Substitutions in a nanobody against a Bacillaceae competence protein

The target is a competence protein from Bacillaceae: MDQLYIEKFLIRRETLCIMPFSNLFGERHAEIVGLEDESVLVKGPPHEVMNDSLQQLGSNLKGAMKGTKKVLGKVSMPPVRLCGLQDMFWFPHKAPFHEDTVWFSLHGIEDVAAIGVNKCAVLLINGKTVHLDISEKLFKNRMARAESYKYRIEKATGRTLTYLYNPPAGFKISE

The starting nanobody, numbered sequentially along its chain, is: DVQLQASGGGSVQAGGSLRLSCVASQNISSIDWMGWYRQVPGSQRERVALIYGSYTNYAGSVEGRFTISRDNAKNSIYLQMNNLKPEDSAVYYCRANYSFSYWGQGTQVTVSS

Predicted complex (target, then binder):
């Protein structure tokens, strides 16, 4: 029996990034990277997974990106908010509707390293590393847009989203 | 659990040098992500230097003055700090990623004018 692909996937706080995946038949799908180690395969490329999750939350990808542009002004490759209360802000590493685009959760990123002129490595909070064919600077610019969008939403709602859901955490300090 | 023990901090006059050491309780040979960070009270922790595999990355403010290195045989990560400036004064923390990020307890560096 062939690998089964989930047709509906709801992105959760534990979801860290959505990777493009092509099967042996050339069909474009997605691999979900979460806090847990087990891989989840979802039908359709990452932007369709993003759109489906947004639809399940009462929105859609195009609408969410238009909403971001209302807040940030005209930007290419805008980040999107899936859920402000759960601190769920997501952004693409390149063109949002390209089937090879990787989508990242802002809160799921631990670190980023330059590994050449036009390449970077992204360390996720689950310890996994994702290699991208864009520079560290460009990737950090995408992250900064998502951070700016989050800040603007927090200011508009009178709340610190990180403080409400995820106070400074993720560090383990040796005692 | 992994423990990281940082040491080598202290007080030094501007222009001086210090070498920080971080000893891990587990083997570091297969670990790709290691680094040194620093924090001044009231500020966010900032990355100073990073090793990822064979690559090193430095904050612009320390490039050319600081050198990060590792010694797998001693399970140790080092930060050689040369030509120190008062603005380098901070608590320095080492980090290593063994599926999770683990941090040392910090070592104080104080640079006098």
């Amino acid at each position: 029996m062939d690998q089964l692909y989930i047709e509906k996937f709801l992105i959760r706080r534990e979801t860290l990034c959505i990777m493009p995946f092509s099967n042996l038949f050339g069909e474009r799908h997605a691999e979900i990277v979460g806090l847990e180690d087990e891989s989840v395969l979802v039908k359709g490329p990452p932007h369709e997974v993003m759109n489906d999750s947004l639809q399940q939350l009462g929105s859609n990808l195009k609408g969410a990106m238009k909403g971001t542009k209302k807040v940030l002004g005209k930007v290419s490759m805008p980040p999107v908010r899936l859920c402000g209360l759960q601190d769920m802000f997501w952004f693409p590493h390149k063109a949002p509707f390209h089937e090879d685009t990787v989508w990242f959760s802002l809160h799921g990123i631990e670190d980023v390293a330059a590994i050449g002129v036009n390449k970077c490595a992204v360390l996720l909070i689950n310890g996994k590393t994702v290699h991208l064919d864009i520079s560290e600077k460009l990737f950090k610019n995408r992250m900064a847009r998502a951070e700016s969008y989050k800040y603007r939403i927090e200011k508009a709602t009178g709340r610190t989203l990180t403080y409400l859901y995820n106070p400074p955490a993720g560090f383990k300090i040796s005692e | 659990d992994v423990q990281l023990q940082a040491s080598g901090g202290g007080s030094v006059q501007a222009g001086g040098s210090l070498r920080l050491s971080c000893v891990a309780s587990q083997n570091i040979s297969s670990i790709d992500w290691m680094g040194w960070y620093r924090q001044v009270p009231g500020s966010q922790r900032e990355r100073v230097a990073l090793i990822y595999g064979s690559y090193t990355n430095y904050a612009g403010s320390v490039e050319g003055r600081f050198t990060i290195s590792r010694d797998n045989a001693k399970n140790s990560i080092y930060l050689q700090m040369n030509n120190l400036k008062p603005e380098d004064s901070a608590v320095y923390y080492c980090r290593a990623n063994y599926s999770f990020s683990y941090w040392g307890q910090g070592t104080q560096v104080t640079v006098s004018s």

All structures and outcomes here are computed predictions, untested by experiment.

How does threonine in place of Ser101, in the binder's CDR3, compare with the starting design, the first parent?

Result: It probably matches the parent, which is retained. Both side chains hydrogen-bond to target Glu110 through a hydroxyl, so the added methyl seems tolerated, although binder Arg95 loses its salt bridge to that glutamate.

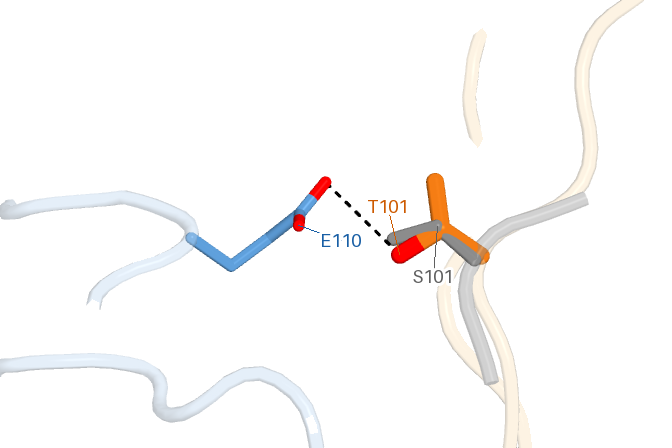
Threonine (orange) in place of Ser101 (gray), with target Glu110 (blue). In every panel, a dashed line is a polar contact in that particular model; the description keeps to bonds found in a majority of the models.

Would you keep or drop the mutant with alanine in place of binder Ser101?

Result: Drop it; predicted binding suffers. Alanine has no hydroxyl to offer target Glu110, and the binder shifts. Its Trp33, Tyr37 and Arg47 lose polar links to target Thr129, Asp111 and Glu136, respectively, suggesting that the hydroxyl helps steady this pose.

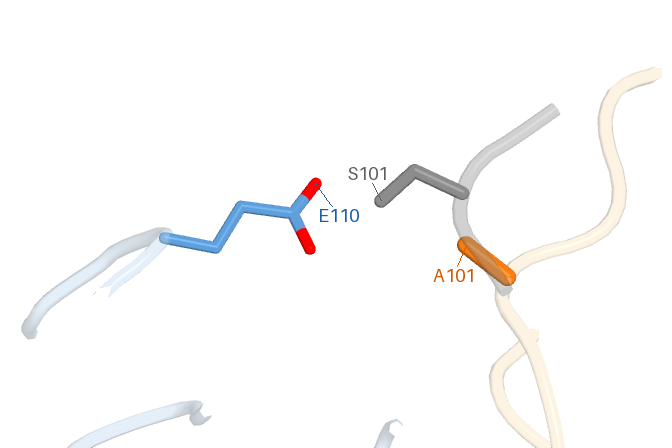
Alanine in place of Ser101, with target Glu110.

How does the binder fare with arginine in place of Tyr52 in CDR2 and tyrosine in place of Phe100 in CDR3?

Result: It is predicted to fare far worse, so the parent stays. Tyr52 lies against target Ala113, Ile115, Ala121 and Thr129 and hydrogen-bonds to His131, while Phe100 makes no lasting contact. Arginine's charge may suit that largely nonpolar patch poorly, but the mutant cannot be placed reliably, and neither substitution is tested alone.

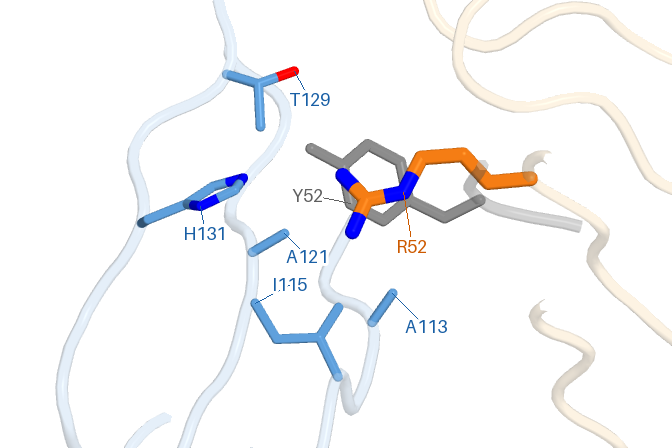
Arginine in place of Tyr52, overlaid on the parent's pose, with target Ala113, Ile115, Ala121, Thr129 and His131.

Do tryptophan in place of Tyr55 in CDR2 and glutamate in place of Ser99 in CDR3 strengthen the binder's hold?

Result: No, modelled binding gets much weaker, and both are discarded. In the parent, Tyr55 rests on target Ile115, and Ser99 shares a backbone hydrogen bond with target Gly127. Either the larger ring or the new charge could interfere, but the mutant's placement is too uncertain to tell.

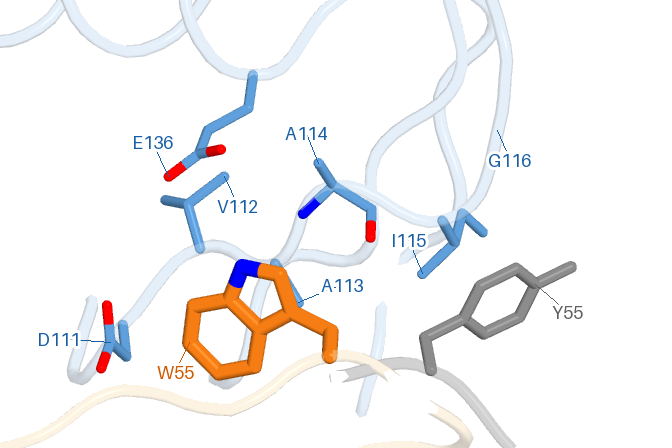
Tryptophan in place of Tyr55, with target Asp111 through Gly116 and Glu136.

Does isoleucine in place of Tyr52 give a better, worse or equivalent binder?

Result: A better binder, by prediction, and the new parent. Isoleucine keeps the contacts with target Ile115 and Ala121, and its branched hydrocarbon plausibly fits them well. As the pose shifts, Asp32 in CDR1 settles against target Thr129 and takes over the hydrogen bond to His131. This apparently outweighs losing the hydrogen bonds from binder Trp33 and Tyr37 and the packing of binder Leu50 against target Ala113.

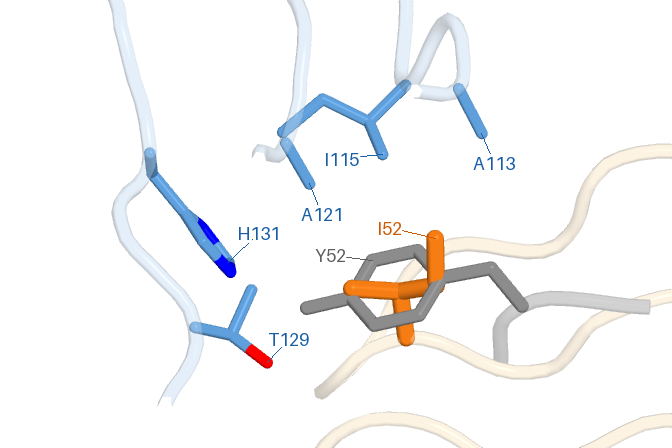
Isoleucine in place of Tyr52, with target Ala113, Ile115, Ala121, Thr129 and His131.

Is the mutant with phenylalanine in place of Tyr55 and aspartate in place of Asn57, both in CDR2, going to bind worse?

Result: Yes, worse in the model, so the parent stands. Phenylalanine still meets target Ile115 but loses His131. Aspartate only grazes target Ala113 and Ala114, forfeiting asparagine's hydrogen bond to the Ala114 backbone, perhaps because a carboxylate cannot donate one. Binder Arg47 also loses its salt bridge to target Glu136. Either substitution could be responsible.

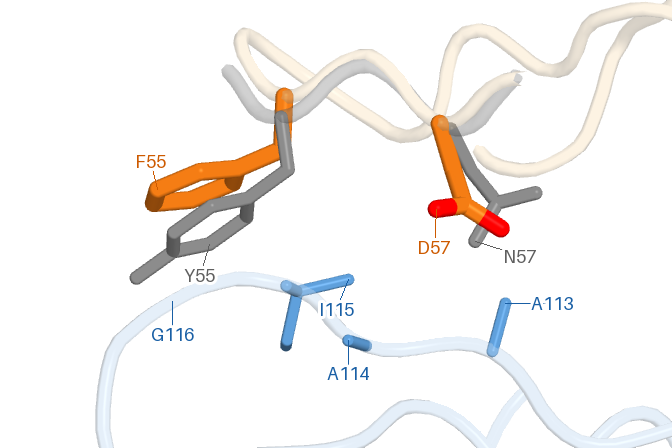
Phenylalanine and aspartate in place of Tyr55 and Asn57, the parent overlaid on the mutant's pose, with target Ala113 through Gly116.

How do asparagine in place of Ser99 and glycine in place of Phe100 affect the binder?

Result: The mutant probably outperforms the parent, and replaces it. Asn99 only brushes target Asp37 and Asn126, but Gly100 forms a backbone-to-backbone hydrogen bond with Asn126 where phenylalanine had no stable contact. Glycine's flexibility may let CDR3 approach, though the gain belongs to the pair. It comes despite loss of the salt bridge between binder Arg47 and target Glu136.

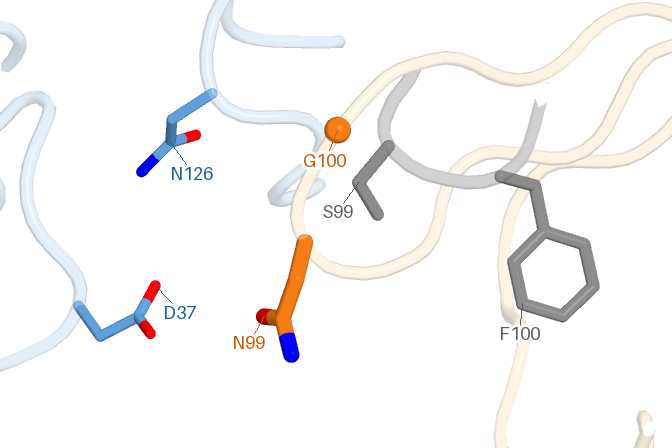
Asparagine and glycine in place of Ser99 and Phe100, the parent overlaid on the mutant's pose, with target Asp37 and Asn126.

Would you keep or drop lysine in place of Arg95 together with alanine in place of Gly100, both in CDR3?

Result: Either way; predicted binding hardly shifts, and the parent stays. Lysine preserves the positive charge and the salt bridge to target Glu110. Alanine loses the bond to target Asn126, and binder Asn97 leaves target Gly127. Restored links from binder Arg47 to target Glu136 and from binder Ser101 to Glu110 may compensate.

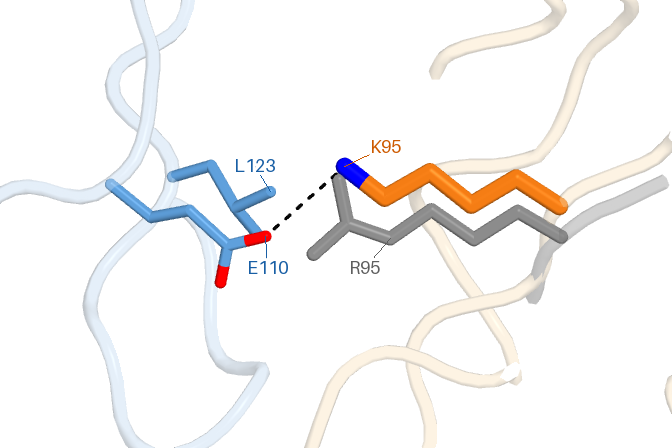
Lysine in place of Arg95, with target Glu110 and Leu123.

How does the binder fare with phenylalanine in place of Ile31 in CDR1 and tyrosine in place of Asn99 in CDR3?

Result: It is predicted to fare better, and both substitutions carry forward. The contacts do not explain why: position 31 has no persistent target contact before or after, and Tyr99, like the asparagine, only skims target Asn126.

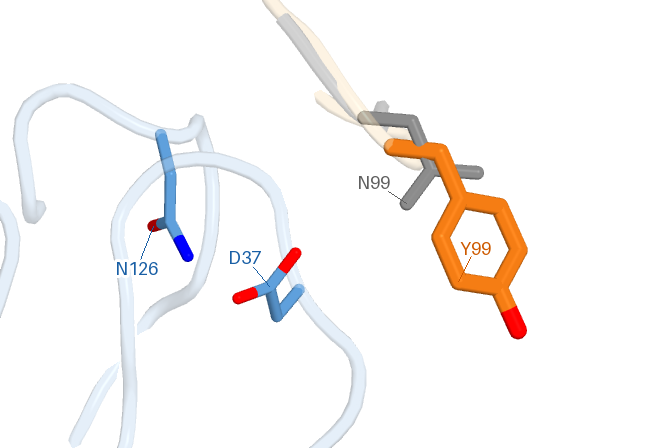
Tyrosine in place of Asn99, with target Asp37 and Asn126.

Do arginine in place of Asn57 in CDR2 and tyrosine in place of Asn97 in CDR3 strengthen the binder's hold?

Result: No, computed binding gets much weaker, and the parent remains. Tyr97 keeps the contacts with target Leu123 and Gly127 and adds Glu110, but the binder shifts. Its residues 57 and 47 lose their hydrogen bonds to the target backbone at Ala114 and Val112, respectively. One or both larger side chains may push the binder out of line with that strand.

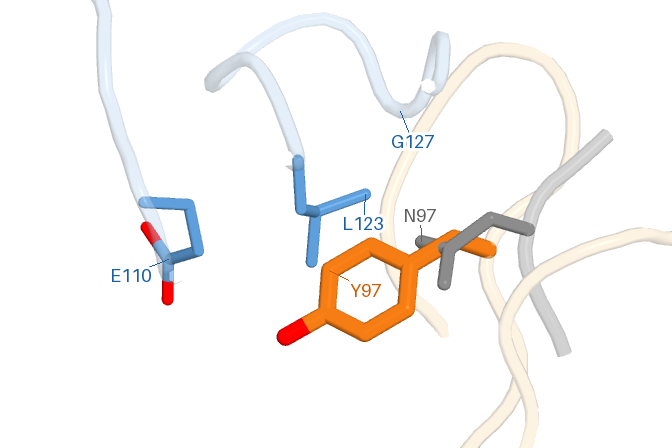
Tyrosine in place of Asn97, with target Glu110, Leu123 and Gly127.

Does proline in place of Gly100 give a better, worse or equivalent binder?

Result: A far worse binder, by prediction, so glycine stays. The backbone bond to target Asn126 disappears, and new contacts from binder Arg47 to target Ala113 and Glu136 do not rescue the design. The earlier alanine-containing mutant loses the same bond without a net penalty, so proline probably does further harm, perhaps by forcing the loop into an unsuitable shape.

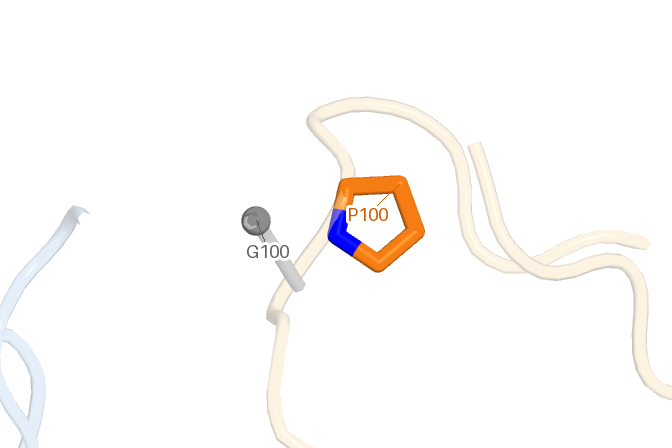
Proline in place of Gly100, the parent overlaid on the mutant's pose.

Is the mutant with glycine in place of Leu50 and phenylalanine in place of Tyr55, both in CDR2, going to bind worse?

Result: Yes, far worse in the model, and it is set aside. Phe55 still leans on target Ile115, but Leu50's light touch on target Ala113 vanishes and binder Ile52 leaves target Ala121. Contacts gained by framework residues Tyr37 and Arg47 do not compensate. Leucine may brace neighbouring binder side chains, although its effect is not isolated.

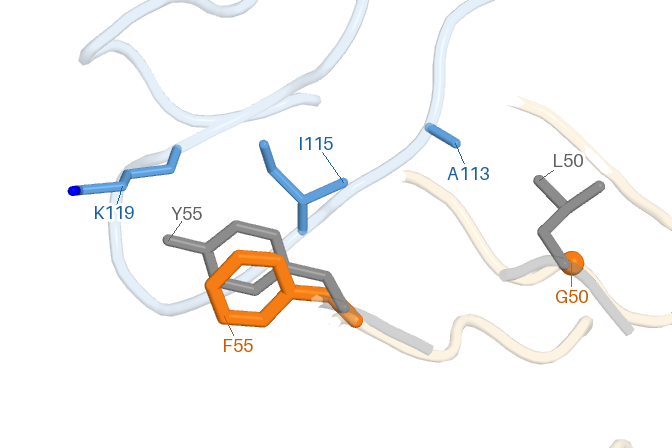
Glycine and phenylalanine in place of Leu50 and Tyr55, with target Ala113, Ile115 and Lys119.

How do phenylalanine in place of Trp33 in CDR1 and leucine in place of Ile52 in CDR2 affect the binder?

Result: The mutant probably underperforms the parent by a wide margin, and is dropped. Trp33 spans target Asp111, Val112, Ala113, Ala121, Leu123 and Thr129, while Ile52 covers Ile115 and Ala121. No dependable binding arrangement emerges for the mutant. Both replacements are hydrophobic, which suggests that size or shape matters at one or both positions.

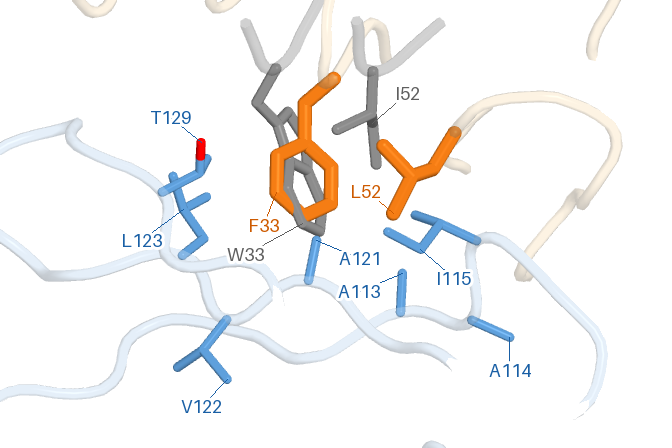
Phenylalanine and leucine in place of Trp33 and Ile52, with target residues including Ala113, Ile115, Ala121, Leu123 and Thr129.

Would you keep or drop the binder with serine in place of Ile52 and glutamine in place of Asn57?

Result: Drop it; predicted binding suffers greatly. The binder sits differently, with Ser52 barely reaching target Ile125, and Gln57 hydrogen-bonding to the backbone of target Asn126 instead of Ala114. A small polar serine probably covers target Ile115 and Ala121 poorly, though glutamine's extra length may also contribute.

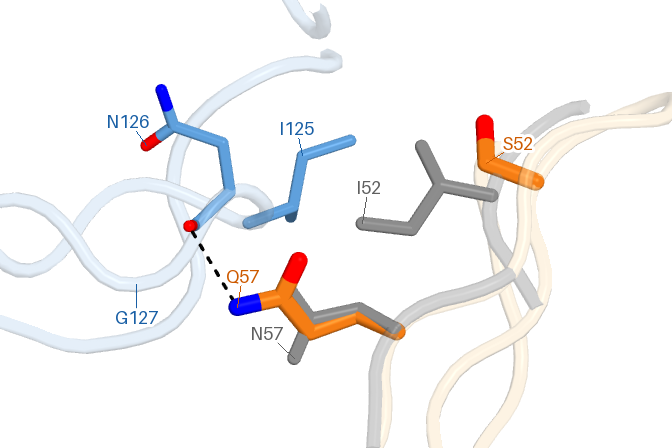
Serine and glutamine in place of Ile52 and Asn57, the parent overlaid on the mutant's pose, with target Ile125, Asn126 and Gly127.

How does the binder fare with phenylalanine in place of Tyr55 and tyrosine in place of Gly100?

Result: It is expected to fare worse, leaving the parent unchanged. Phe55 retains target Ile115, while Tyr100 trades the backbone hydrogen bond for glancing contact with target Asn126 and Gly127. Bulk at position 100 may hinder the loop, but every mutant carrying Phe55 does worse, so the missing hydroxyl could matter too.

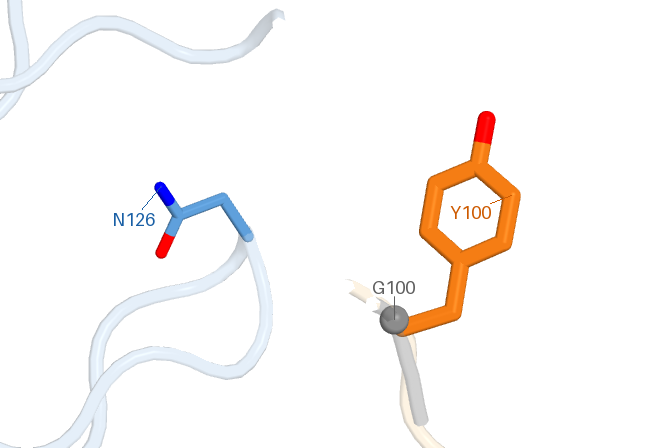
Tyrosine in place of Gly100, with target Asn126.

Does glutamate in place of Asp32 in CDR1 strengthen the binder's hold?

Result: No, modelled binding gets weaker, and aspartate is kept. Glutamate still touches target Thr129 and hydrogen-bonds to His131, but no longer nestles against the histidine. With the charge unchanged, its extra methylene probably spoils the close fit.

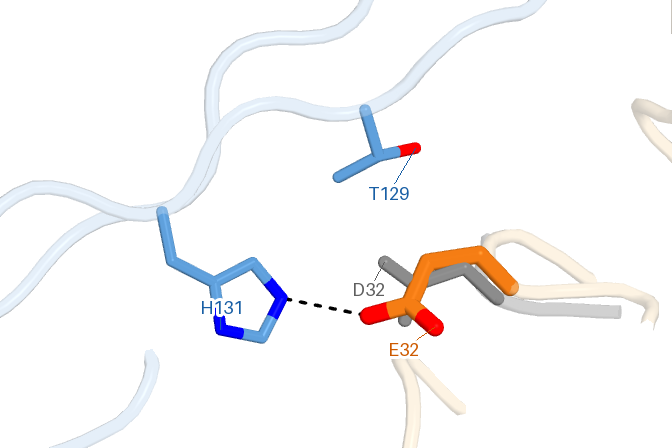
Glutamate in place of Asp32, with target Thr129 and His131.

Do serine in place of Asn57 and glutamate in place of Asn97 give a better, worse or equivalent binder?

Result: A worse binder, by prediction, so neither is adopted. Serine seems too short to reach the backbone of target Ala114. Glu97 keeps the contacts with target Leu123 and Gly127, but its charge may be unwelcome near target Glu110. The two effects cannot be separated.

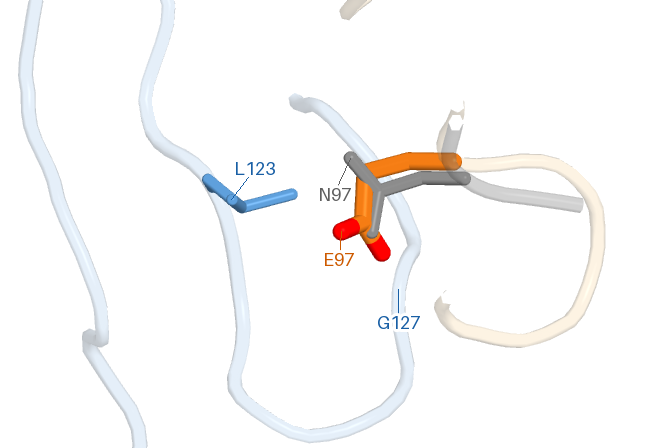
Glutamate in place of Asn97, with target Leu123 and Gly127.

The best design overall carries phenylalanine in place of Ile31, isoleucine in place of Tyr52, tyrosine in place of Ser99 and glycine in place of Phe100. It is predicted to bind far better than the start, and its interface is modelled with confidence.

Its sequence is: DVQLQASGGGSVQAGGSLRLSCVASQNISSFDWMGWYRQVPGSQRERVALIIGSYTNYAGSVEGRFTISRDNAKNSIYLQMNNLKPEDSAVYYCRANYYGSYWGQGTQVTVSS

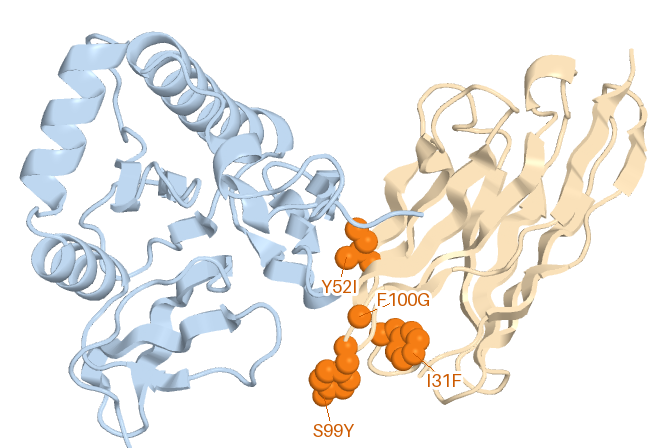
The whole final complex, with the target pale blue, the binder pale orange and the side chains that differ from the start as orange spheres.

The predictions favor a binder that covers the target's nonpolar strand surface, around Ala113, Ile115, Ala121 and Leu123, with closely fitting side chains. On the binder, that means a broad aromatic ring at Trp33, a branched aliphatic at Ile52 and a tyrosine at 55. Of these, only Ile52 is supported by a single substitution.

Around that patch, they favor polar groups of suitable reach. The binder's short Asp32 meets target His131, its Asn57 amide bonds to the backbone of target Ala114, and its neutral Asn97 lies against target Leu123 and Gly127. Positive charges at binder positions 47 and 95 pair with target Asp111 and Glu110, respectively, and lysine appears acceptable at 95. A small residue suits binder position 100, where glycine bonds to the backbone of target Asn126, and a hydroxyl at 101 helps at least in the starting pose. Binder Phe31 and Tyr99 help as a pair, for no evident reason.

The predictions argue most directly against proline at binder position 100, glutamate at 32 and alanine at 101. Paired substitutions also caution against arginine or serine at 52, smaller residues at 33 or 50, and replacing Tyr55, Asn57 or Asn97.